Biochemist: The target is a mitochondrial import inner membrane translocase subunit from Drosophilinae: MAHTVDKGEIMDQVKQQIAVANAQELLTQMTTKCFKKCINKPGTSLDASEQKCVSLCMDRFMDSWNLISRTYGQRLQREQSKM

The starting binder is an antibody Fv, numbered sequentially along each chain: VH: EVQLVESGGVVVQPGGSLRLSCAASGFTFSMSYMSWVRQAPGKGLEWVSLIRSFSGLTYYADSVKGRFTISRDNSKNSLYLQMSSLRAEDTALYYCASAPFTFDGKYYFVMNVWGKGTTVTVSS VL: DIQMTQSPSSLSASVGDRVTITCQASQVIEFFLNWYQQKPGKAPKLLIYDASILYTGVPSRFSGSGSGTDFTFTISSLQPEDIATYYCQQDYNYIWTFGPGTKVDIK

Structure prediction before any mutation:
């Protein structure tokens, strides 16, 4: 599977990564963004297609977070090795 | 304390079925990618399967596709491997491995947690 | 599937020697390459992730480099406790694959 996160989305993720203090805050952000993407009209419960959309969205959010963190780690190591 | 404990490995006949279990503790299981990795006697490591955190999407090595099913129950912090149509070449030590999410920024989704393995022997 | 190869398949070296192991991917995997050590009778241990980043608690004599398709793992001064088999593994996609391993012995 190729990494498909675009550059604008990467910059947004870097900002949020700096602001996130713990796993609960990240989970809250993931849930909020994924509900907004997947749920057009809020109701009392999610149907099967809405549940699947949210679950896939949350996985993609974590993939983006992982890519940003690993890419940032490579830049930090590259900068340290130039000393 | 971070821990993975596999169970269910036994001697089974060719063509048989077997279910392996892995109990996790000490980390946020629901945010972790979970994997099975096996090692035949005297051989190298072979990745078997991966299951994603929330969607439950699954991925398999070609050698086990159609015969093995990985699953997870996040409410029980448990990972499973349902094996069917077992062959002699499936004889191996089966490791449960976790690629947990961390917030320290050093190692995200890398298999840094391993169990001790459970032995499956497929023999007549 | 992305195929991983390693060279050599085995080696013997003296204590204090520099040891180099190579790993090659069948396609570009950027830096998404990890190195594991497995001592006889033990579960594998992560040494290096993302090609070059040392995992916490791992001795500094271990290092990794490379990107794209060609990767190198180095032990700067081989120690007796480094007798093990070393594996590379790619996690560029969701079909994770290991290299065949390199057995390192002391002579």
């Amino acid at each position: 599977m190729a990494h498909t996160v675009d550059k604008g989305e990467i910059m947004d993720q870097v900002k949020q990564q700096i602001a996130v203090a713990n796993a609960q805050e990240l989970l809250t952000q993931m849930t909020t963004k994924c509900f907004k993407k997947c749920i057009n009209k809020p109701g009392t419960s999610l149907d099967a297609s809405e549940q699947k959309c949210v679950s896939l969205c949350m996985d993609r959010f974590m993939d983006s977070w992982n890519l940003i963190s690993r890419t940032y780690g490579q830049r930090l190591q590259r900068e340290q090795s130039k000393m | 304390e971070v821990q993975l404990v596999e169970s269910g490995g036994v001697v089974v006949q060719p063509g048989g079925s077997l279910r392996l279990s892995c109990a996790a503790s000490g980390f946020t299981f629901s945010m972790s990618y979970m994997s099975w990795v096996r090692q035949a006697p005297g051989k190298g490591l072979e990745w078997v399967s991966l299951i994603r955190s929330f969607s439950g999407l699954t991925y398999y090595a070609d050698s086990v596709k159609g015969r093995f099913t990985i699953s997870r129950d996040n409410s029980k912090n448990s990972l499973y491997l349902q094996m069917s149509s077992l062959r002699a070449e499936d004889t191996a030590l089966y490791y449960c491995a976790s690629a947990p999410f961390t917030f320290d920024g050093k190692y995200y989704f890398v298999m840094n947690v391993w169990g001790k393995g459970t032995t499956v022997t497929v023999s007549s | 599937d992305i195929q991983m190869t390693q060279s050599p398949s085995s080696l013997s070296a003296s204590v204090g020697d520099r040891v180099t192991i190579t790993c090659q991917a069948s396609q570009v995997i950027e830096f998404f390459l990890n190195w594991y050590q497995q001592k006889p009778g033990k579960a594998p241990k992560l040494l290096i992730y993302d090609a070059s980043i040392l995992y916490t608690g791992v001795p500094s004599r271990f290092s990794g480099s490379g990107s794209g398709t060609d990767f190198t793992f180095t032990i700067s001064s081989l120690q007796p406790e480094d007798i093990a088999t070393y594996y590379c593994q790619q996690d560029y996609n969701y079909i994770w694959t290991f290299g065949p391993g390199t057995k390192v012995d002391i002579k």

How does it sit?

Structural biologist: Every structure and binding outcome here comes from computation, and none is measured. Heavy-chain Phe54 lies against target Leu27, Met30, Met58 and Met62, while heavy-chain Tyr33, Arg52 and Ser55 make polar contacts with the target's acidic pair, Asp59 and Asp63. CDR-H3 covers target Leu26, Trp65 and Asn66, and light-chain Asp50 and Asp91 form salt bridges with target Arg70. This design is the current lead.

Biochemist: What does heavy-chain Ser55Lys do?

Structural biologist: Predicted affinity falls sharply. The serine fits against target Ser55 and Leu56 and hydrogen-bonds to Asp59. With lysine, no reliable pose emerges. The site may be too tight for a long side chain, despite the attractive charge nearby.

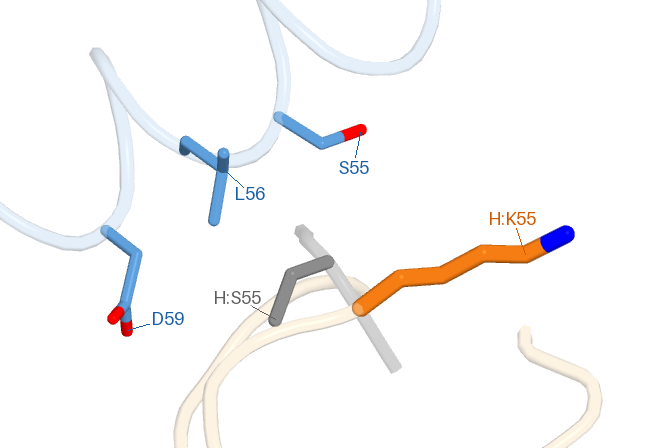
Heavy-chain Ser55Lys, with the old side chain gray, the new one orange, and target Ser55, Leu56 and Asp59 blue. Here and below, any dashes link polar atoms that lie close in one sampled model; the text goes by what most predictions agree on, which may be fewer bonds.

Biochemist: And heavy-chain Tyr33Arg, Phe54Leu and Gly56His?

Structural biologist: That design is predicted to bind worse. It removes the tyrosine that hydrogen-bonds to target Asp63 and the ring covering the hydrophobic patch. Either could matter, but the new complex is too uncertain to interpret.

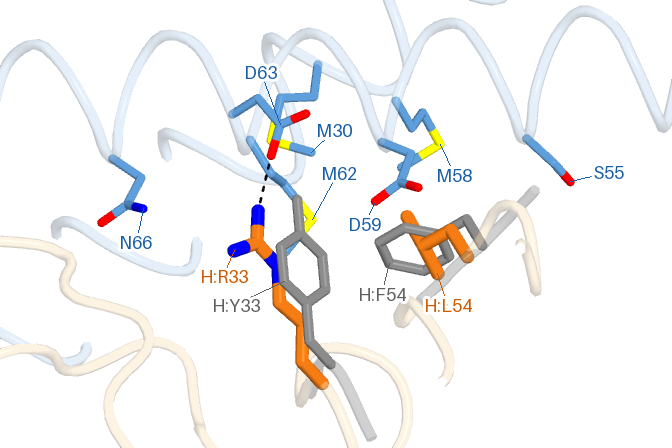
Heavy-chain Phe54Leu and Tyr33Arg, with target Met30, Met58, Met62 and Asp63.

Biochemist: What about heavy-chain Tyr108His with light-chain Phe32Trp and Asn93Met?

Structural biologist: Predicted affinity hardly moves. The histidine keeps the tyrosine's contact with target Asn66, loses Ser69 and adds a backbone hydrogen bond to Arg70. The tryptophan rests on target Arg70 as phenylalanine does, and light-chain position 93 stays unengaged.

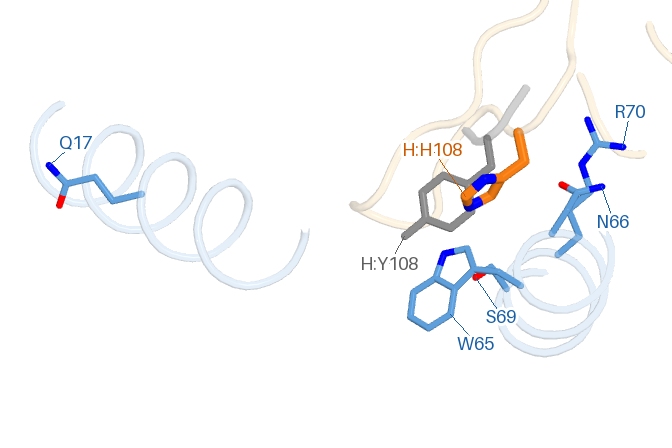
Heavy-chain Tyr108His, with target Asn66, Ser69 and Arg70.

Biochemist: Heavy-chain Arg52Gly and Phe103Glu, plus light-chain Asn93Thr?

Structural biologist: The calculation puts it about level with the current lead, which stays. The arginine's salt bridges to target Asp59 and Asp63 disappear, as does the phenylalanine's packing against Asn22 and Leu26. The antibody shifts, and new CDR-H2 backbone hydrogen bonds may compensate.

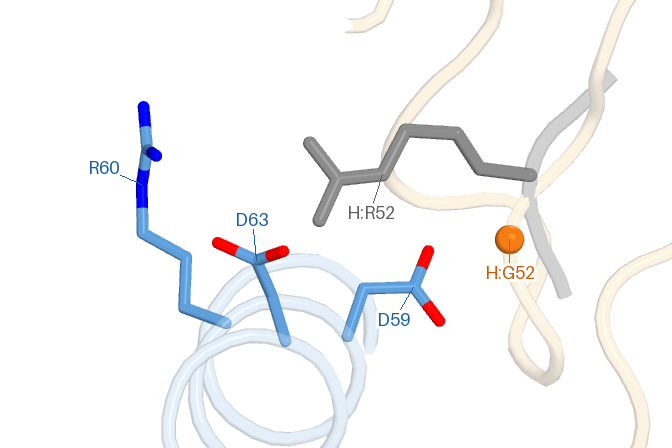
Heavy-chain Arg52Gly, with target Asp59, Arg60 and Asp63.

Biochemist: Heavy-chain Gly56Lys alone?

Structural biologist: Expected binding is essentially unchanged. Both residues only graze target Asp59, so the added charge finds no salt bridge.

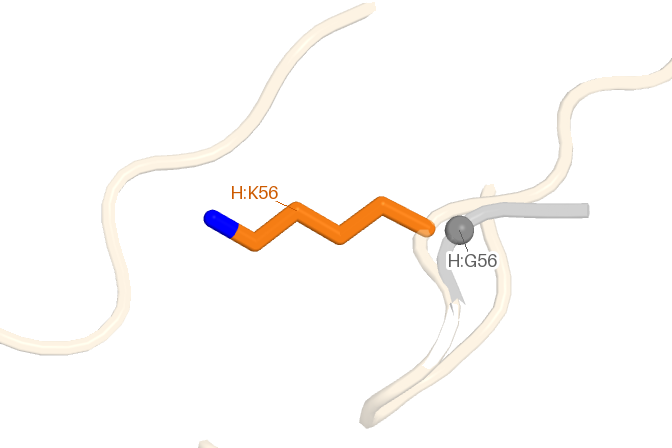
Heavy-chain Gly56Lys, with no target residue close enough to draw.

Biochemist: How about heavy-chain Phe54Ile, Tyr108Trp and Phe109Met?

Structural biologist: It is expected to be a much weaker binder. The original rings cover target residues from Leu27 and Met30 across to Asn66 and Ser69, and the mutant cannot be placed with confidence. Shape probably matters beyond hydrophobicity, though no single mutation can be blamed.

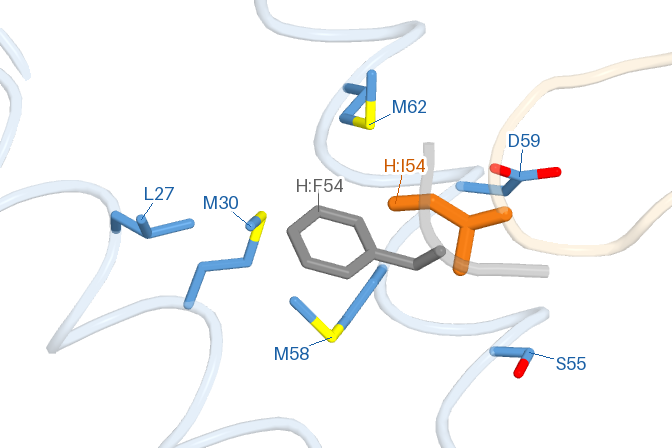
Heavy-chain Phe54Ile, with target Leu27, Met30, Met58 and Met62.

Biochemist: And heavy-chain Ser53Gly?

Structural biologist: Predicted affinity rises, making this the current lead. The serine's contact with target Met62 goes, as does the salt bridge from heavy-chain Arg52 to target Asp59. However, heavy-chain Phe101, Phe103 and Tyr107 gain packing against target Ala23, Ala21 and Ser69, respectively. Glycine may let the loops settle more comfortably.

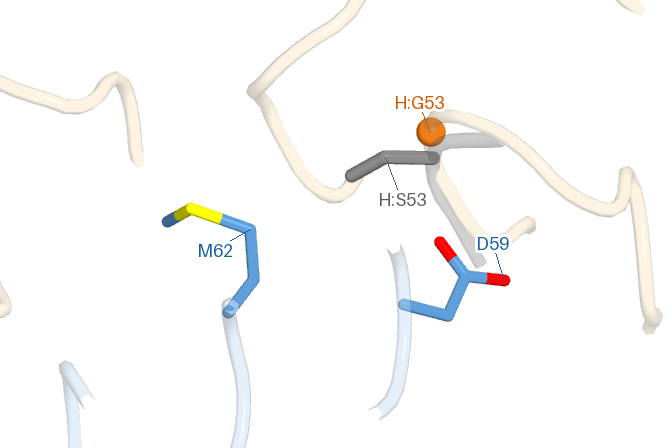
Heavy-chain Ser53Gly, with target Asp59 and Met62.

Biochemist: What follows from heavy-chain Ser30Ile, Arg52Lys and Thr102Phe?

Structural biologist: The design is predicted to bind better, and all three carry forward. Lysine preserves the salt bridge to target Asp63, isoleucine brushes Met62, and phenylalanine reaches Asn22 and Ala23, where threonine has no lasting contact. That added packing plausibly helps, but its contribution isn't isolated.

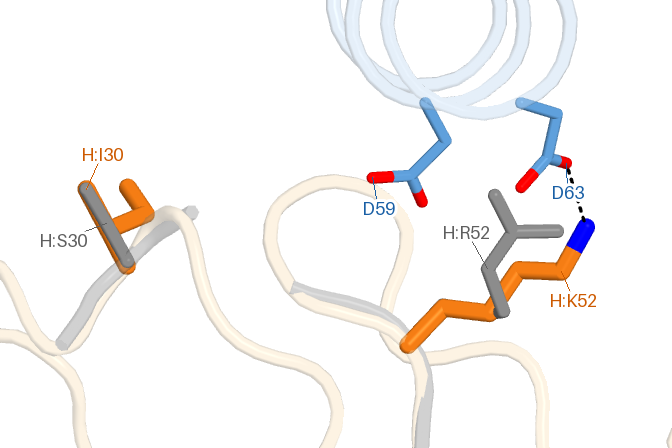
Heavy-chain Arg52Lys and Ser30Ile, with target Asp59 and Asp63.

Biochemist: Heavy-chain Met31Leu, Tyr33Ala and Tyr107Phe?

Structural biologist: The calculation disfavors them. Leucine keeps target Met62 but loses Leu26 and Leu27, and alanine gives up hydrogen bonds to Asp59 and Asp63. Phenylalanine packs more widely, against target Asn22, Ala23 and Leu26, but loses the bond to Gln17's backbone. The losses apparently outweigh the gains.

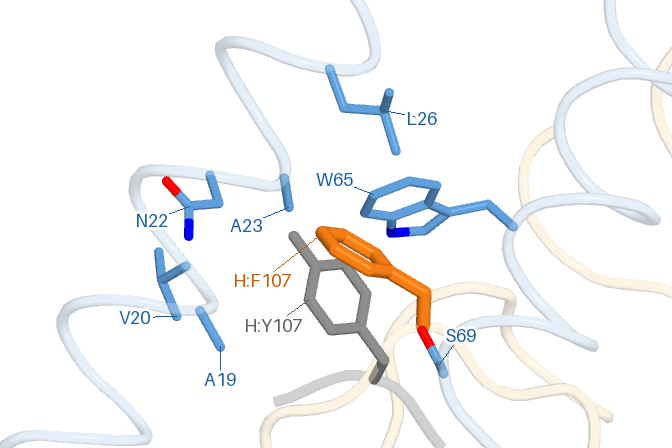
Heavy-chain Tyr107Phe, with target Asn22, Ala23, Leu26 and Trp65.

Biochemist: What about heavy-chain Lys52Tyr and Phe109Trp with light-chain Ile53Lys?

Structural biologist: Predicted affinity falls. The salt bridge to target Asp63 becomes a hydrogen bond, tryptophan adds contact with Trp65, and the new lysine only skims the surface. Light-chain Phe31 and Asp50 also lose contacts with target Gln74. Since the design with glycine at heavy-chain position 52 holds level, the missing bridge may not be the whole explanation.

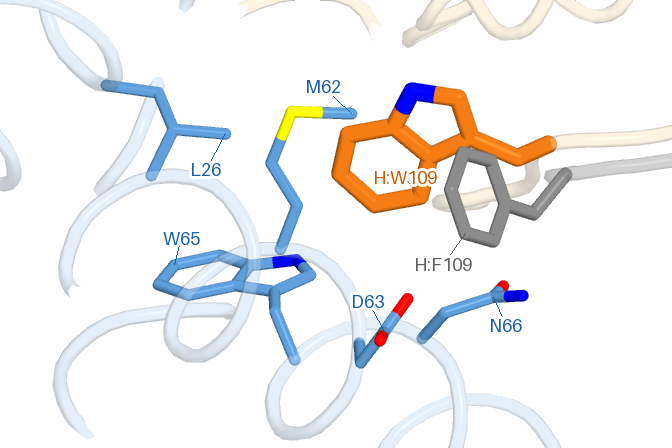
Heavy-chain Phe109Trp, with target Met62, Trp65 and Asn66.

Biochemist: Heavy-chain Tyr107Ile with light-chain Phe31Asp and Asp91Tyr?

Structural biologist: This one is predicted to bind far worse. The pose moves, and isoleucine loses the tyrosine's hold on target Gln17 and Trp65. Light-chain position 91 trades its salt bridge with target Arg70 for a hydrogen bond. Light-chain Asp31 supplies another bridge in place of ring packing, seemingly too little to compensate.

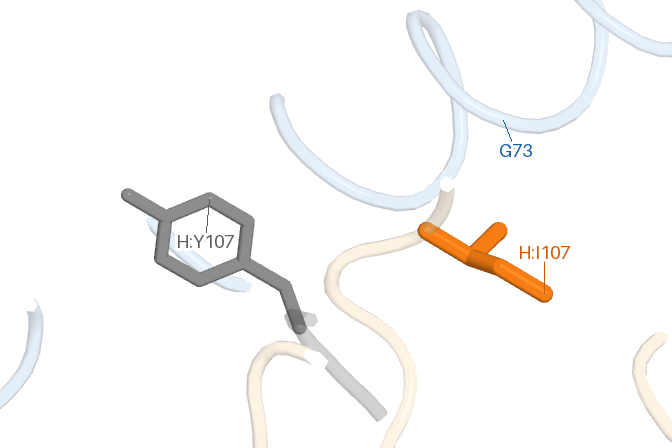
Heavy-chain Tyr107Ile, with target Gly73 and the old binder laid onto the new pose.

Biochemist: And light-chain Phe32Ile, Asp91Tyr and Asn93Thr?

Structural biologist: They are strongly disfavored by the calculation. Isoleucine loses the ring's packing against target Leu67 and Arg70, the antibody shifts, and both light-chain salt bridges to Arg70 vanish. Asp91Tyr is shared with the previous design, which suggests, without proving, that this aspartate matters.

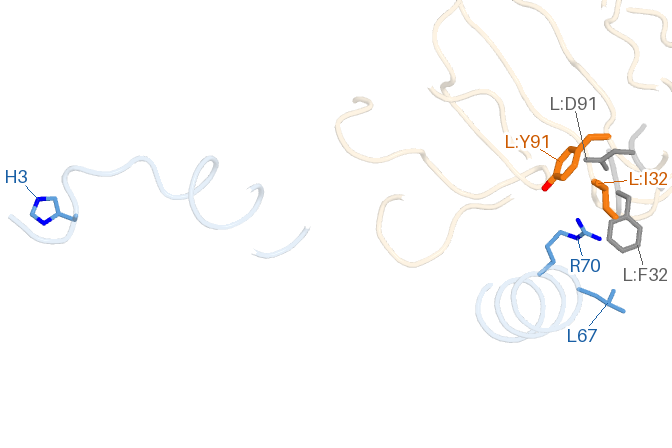
Light-chain Phe32Ile and Asp91Tyr, with target Leu67 and Arg70.

Biochemist: Light-chain Ile53Arg by itself?

Structural biologist: Predicted affinity holds steady, and the current lead stays. Isoleucine grazes target Gln74 and Gln77, whereas arginine rests against Gly73 without finding a charged partner.

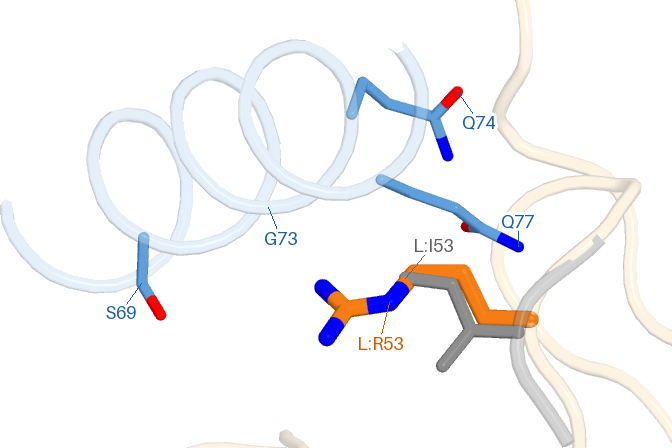
Light-chain Ile53Arg, with target Gly73, Gln74 and Gln77.

Biochemist: How does heavy-chain Ser55Gly fare with light-chain Phe31Tyr and Phe32Tyr?

Structural biologist: A far weaker binder is expected. Glycine keeps the backbone bond to target Asp59 but loses the side-chain bond and the packing against Ser55 and Leu56. In the altered pose, light-chain residue 31 exchanges target Arg70 for Arg78, and its neighbor loses target Leu67. Either chain could be responsible.

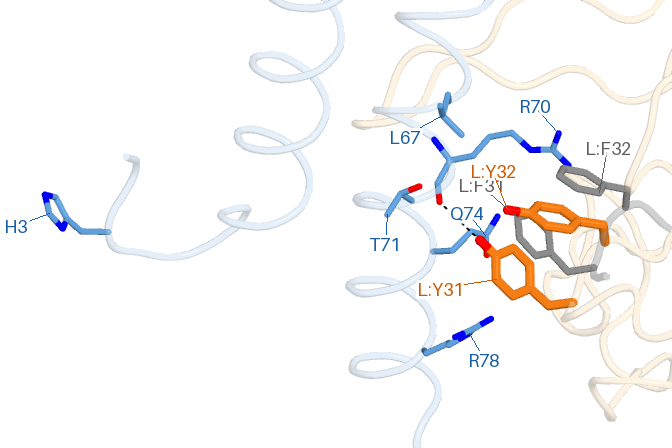
Light-chain Phe31Tyr and Phe32Tyr, with target Leu67, Arg70, Gln74 and Arg78.

Biochemist: Heavy-chain Ser55Gln with light-chain Ile53Pro and Tyr92Phe?

Structural biologist: Predicted affinity drops steeply. Glutamine loses the serine's packing and hydrogen bonds, scarcely reaching target Asp59. Proline meets target Gln77, and light-chain position 92 remains unengaged. Given the lysine and glycine results, losing the serine is the likeliest cause.

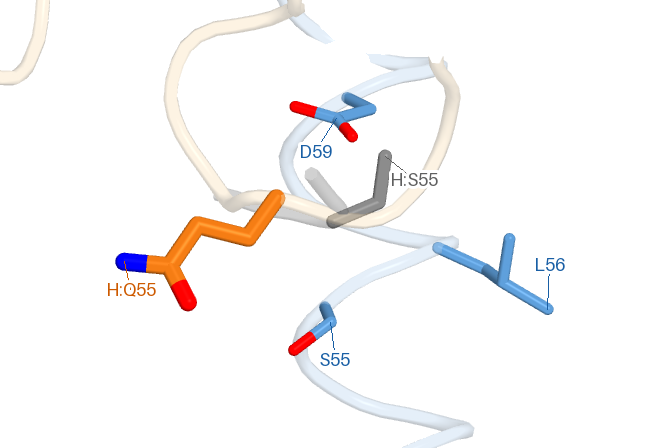
Heavy-chain Ser55Gln, with target Ser55, Leu56 and Asp59.

Biochemist: And heavy-chain Asp104Leu and Lys106Leu with light-chain Ile53Arg?

Structural biologist: The calculation favors this design, and it becomes the current lead. Heavy-chain Leu106 nestles against target Gln17, Ser69 and Tyr72, where lysine has no stable contact. Heavy-chain position 104 still has no steady partner, and the arginine only brushes the target. Because Ile53Arg alone changes little, the leucines probably account for the gain, with Leu106 the more obvious candidate.

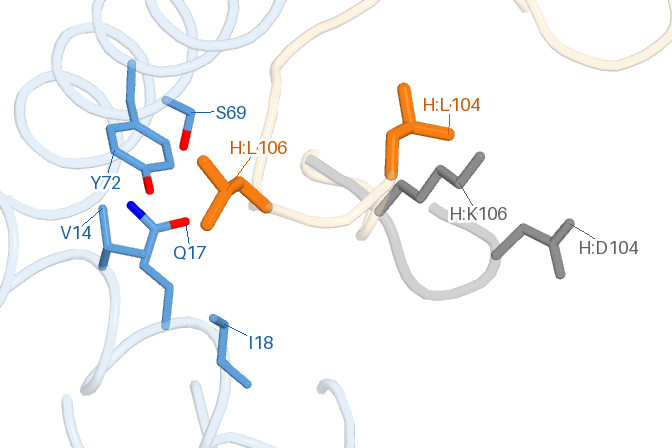
Heavy-chain Lys106Leu and Asp104Leu, with target Gln17, Ser69 and Tyr72 and the old binder laid onto the new pose.

Biochemist: Which design is best overall?

Structural biologist: That one, which is predicted to bind far better than the start, with moderate confidence in its interface. It carries heavy-chain Ser30Ile, Arg52Lys, Ser53Gly, Thr102Phe, Asp104Leu and Lys106Leu, plus light-chain Ile53Arg: VH: EVQLVESGGVVVQPGGSLRLSCAASGFTFIMSYMSWVRQAPGKGLEWVSLIKGFSGLTYYADSVKGRFTISRDNSKNSLYLQMSSLRAEDTALYYCASAPFFFLGLYYFVMNVWGKGTTVTVSS VL: DIQMTQSPSSLSASVGDRVTITCQASQVIEFFLNWYQQKPGKAPKLLIYDASRLYTGVPSRFSGSGSGTDFTFTISSLQPEDIATYYCQQDYNYIWTFGPGTKVDIK

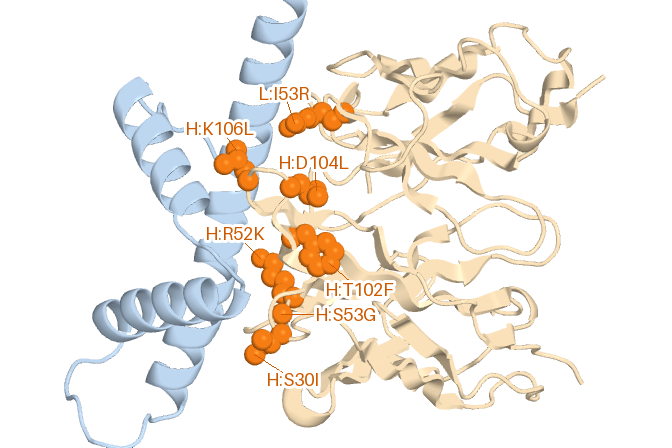
The whole final complex, with the target pale blue, the binder pale orange, and side chains that differ from the start as orange spheres.

Biochemist: So what does this target want from a binder?

Structural biologist: On the heavy chain, the predictions favor an aromatic Phe54 over the target's methionine-rich patch, a small hydroxyl-bearing Ser55 beside target Asp59, and Tyr33 and Lys52 as polar partners for target Asp63. They also favor heavy-chain Gly53 and a hydrophobic CDR-H3, whose Phe101, Leu106, Tyr107 and Phe109 spread over target Leu26, Trp65, Asn66 and Tyr72. On the light chain, they favor surrounding target Arg70 with acidic Asp50 and Asp91 and the rings of Phe31 and Phe32.

They disfavor replacing heavy-chain Ser55, and designs that remove the rings at heavy-chain positions 33 or 54 or disturb the partners of target Arg70. Of these preferences, only heavy-chain Gly53 and Ser55 have support from single mutations; the rest are inferred from combined changes and modelled contacts.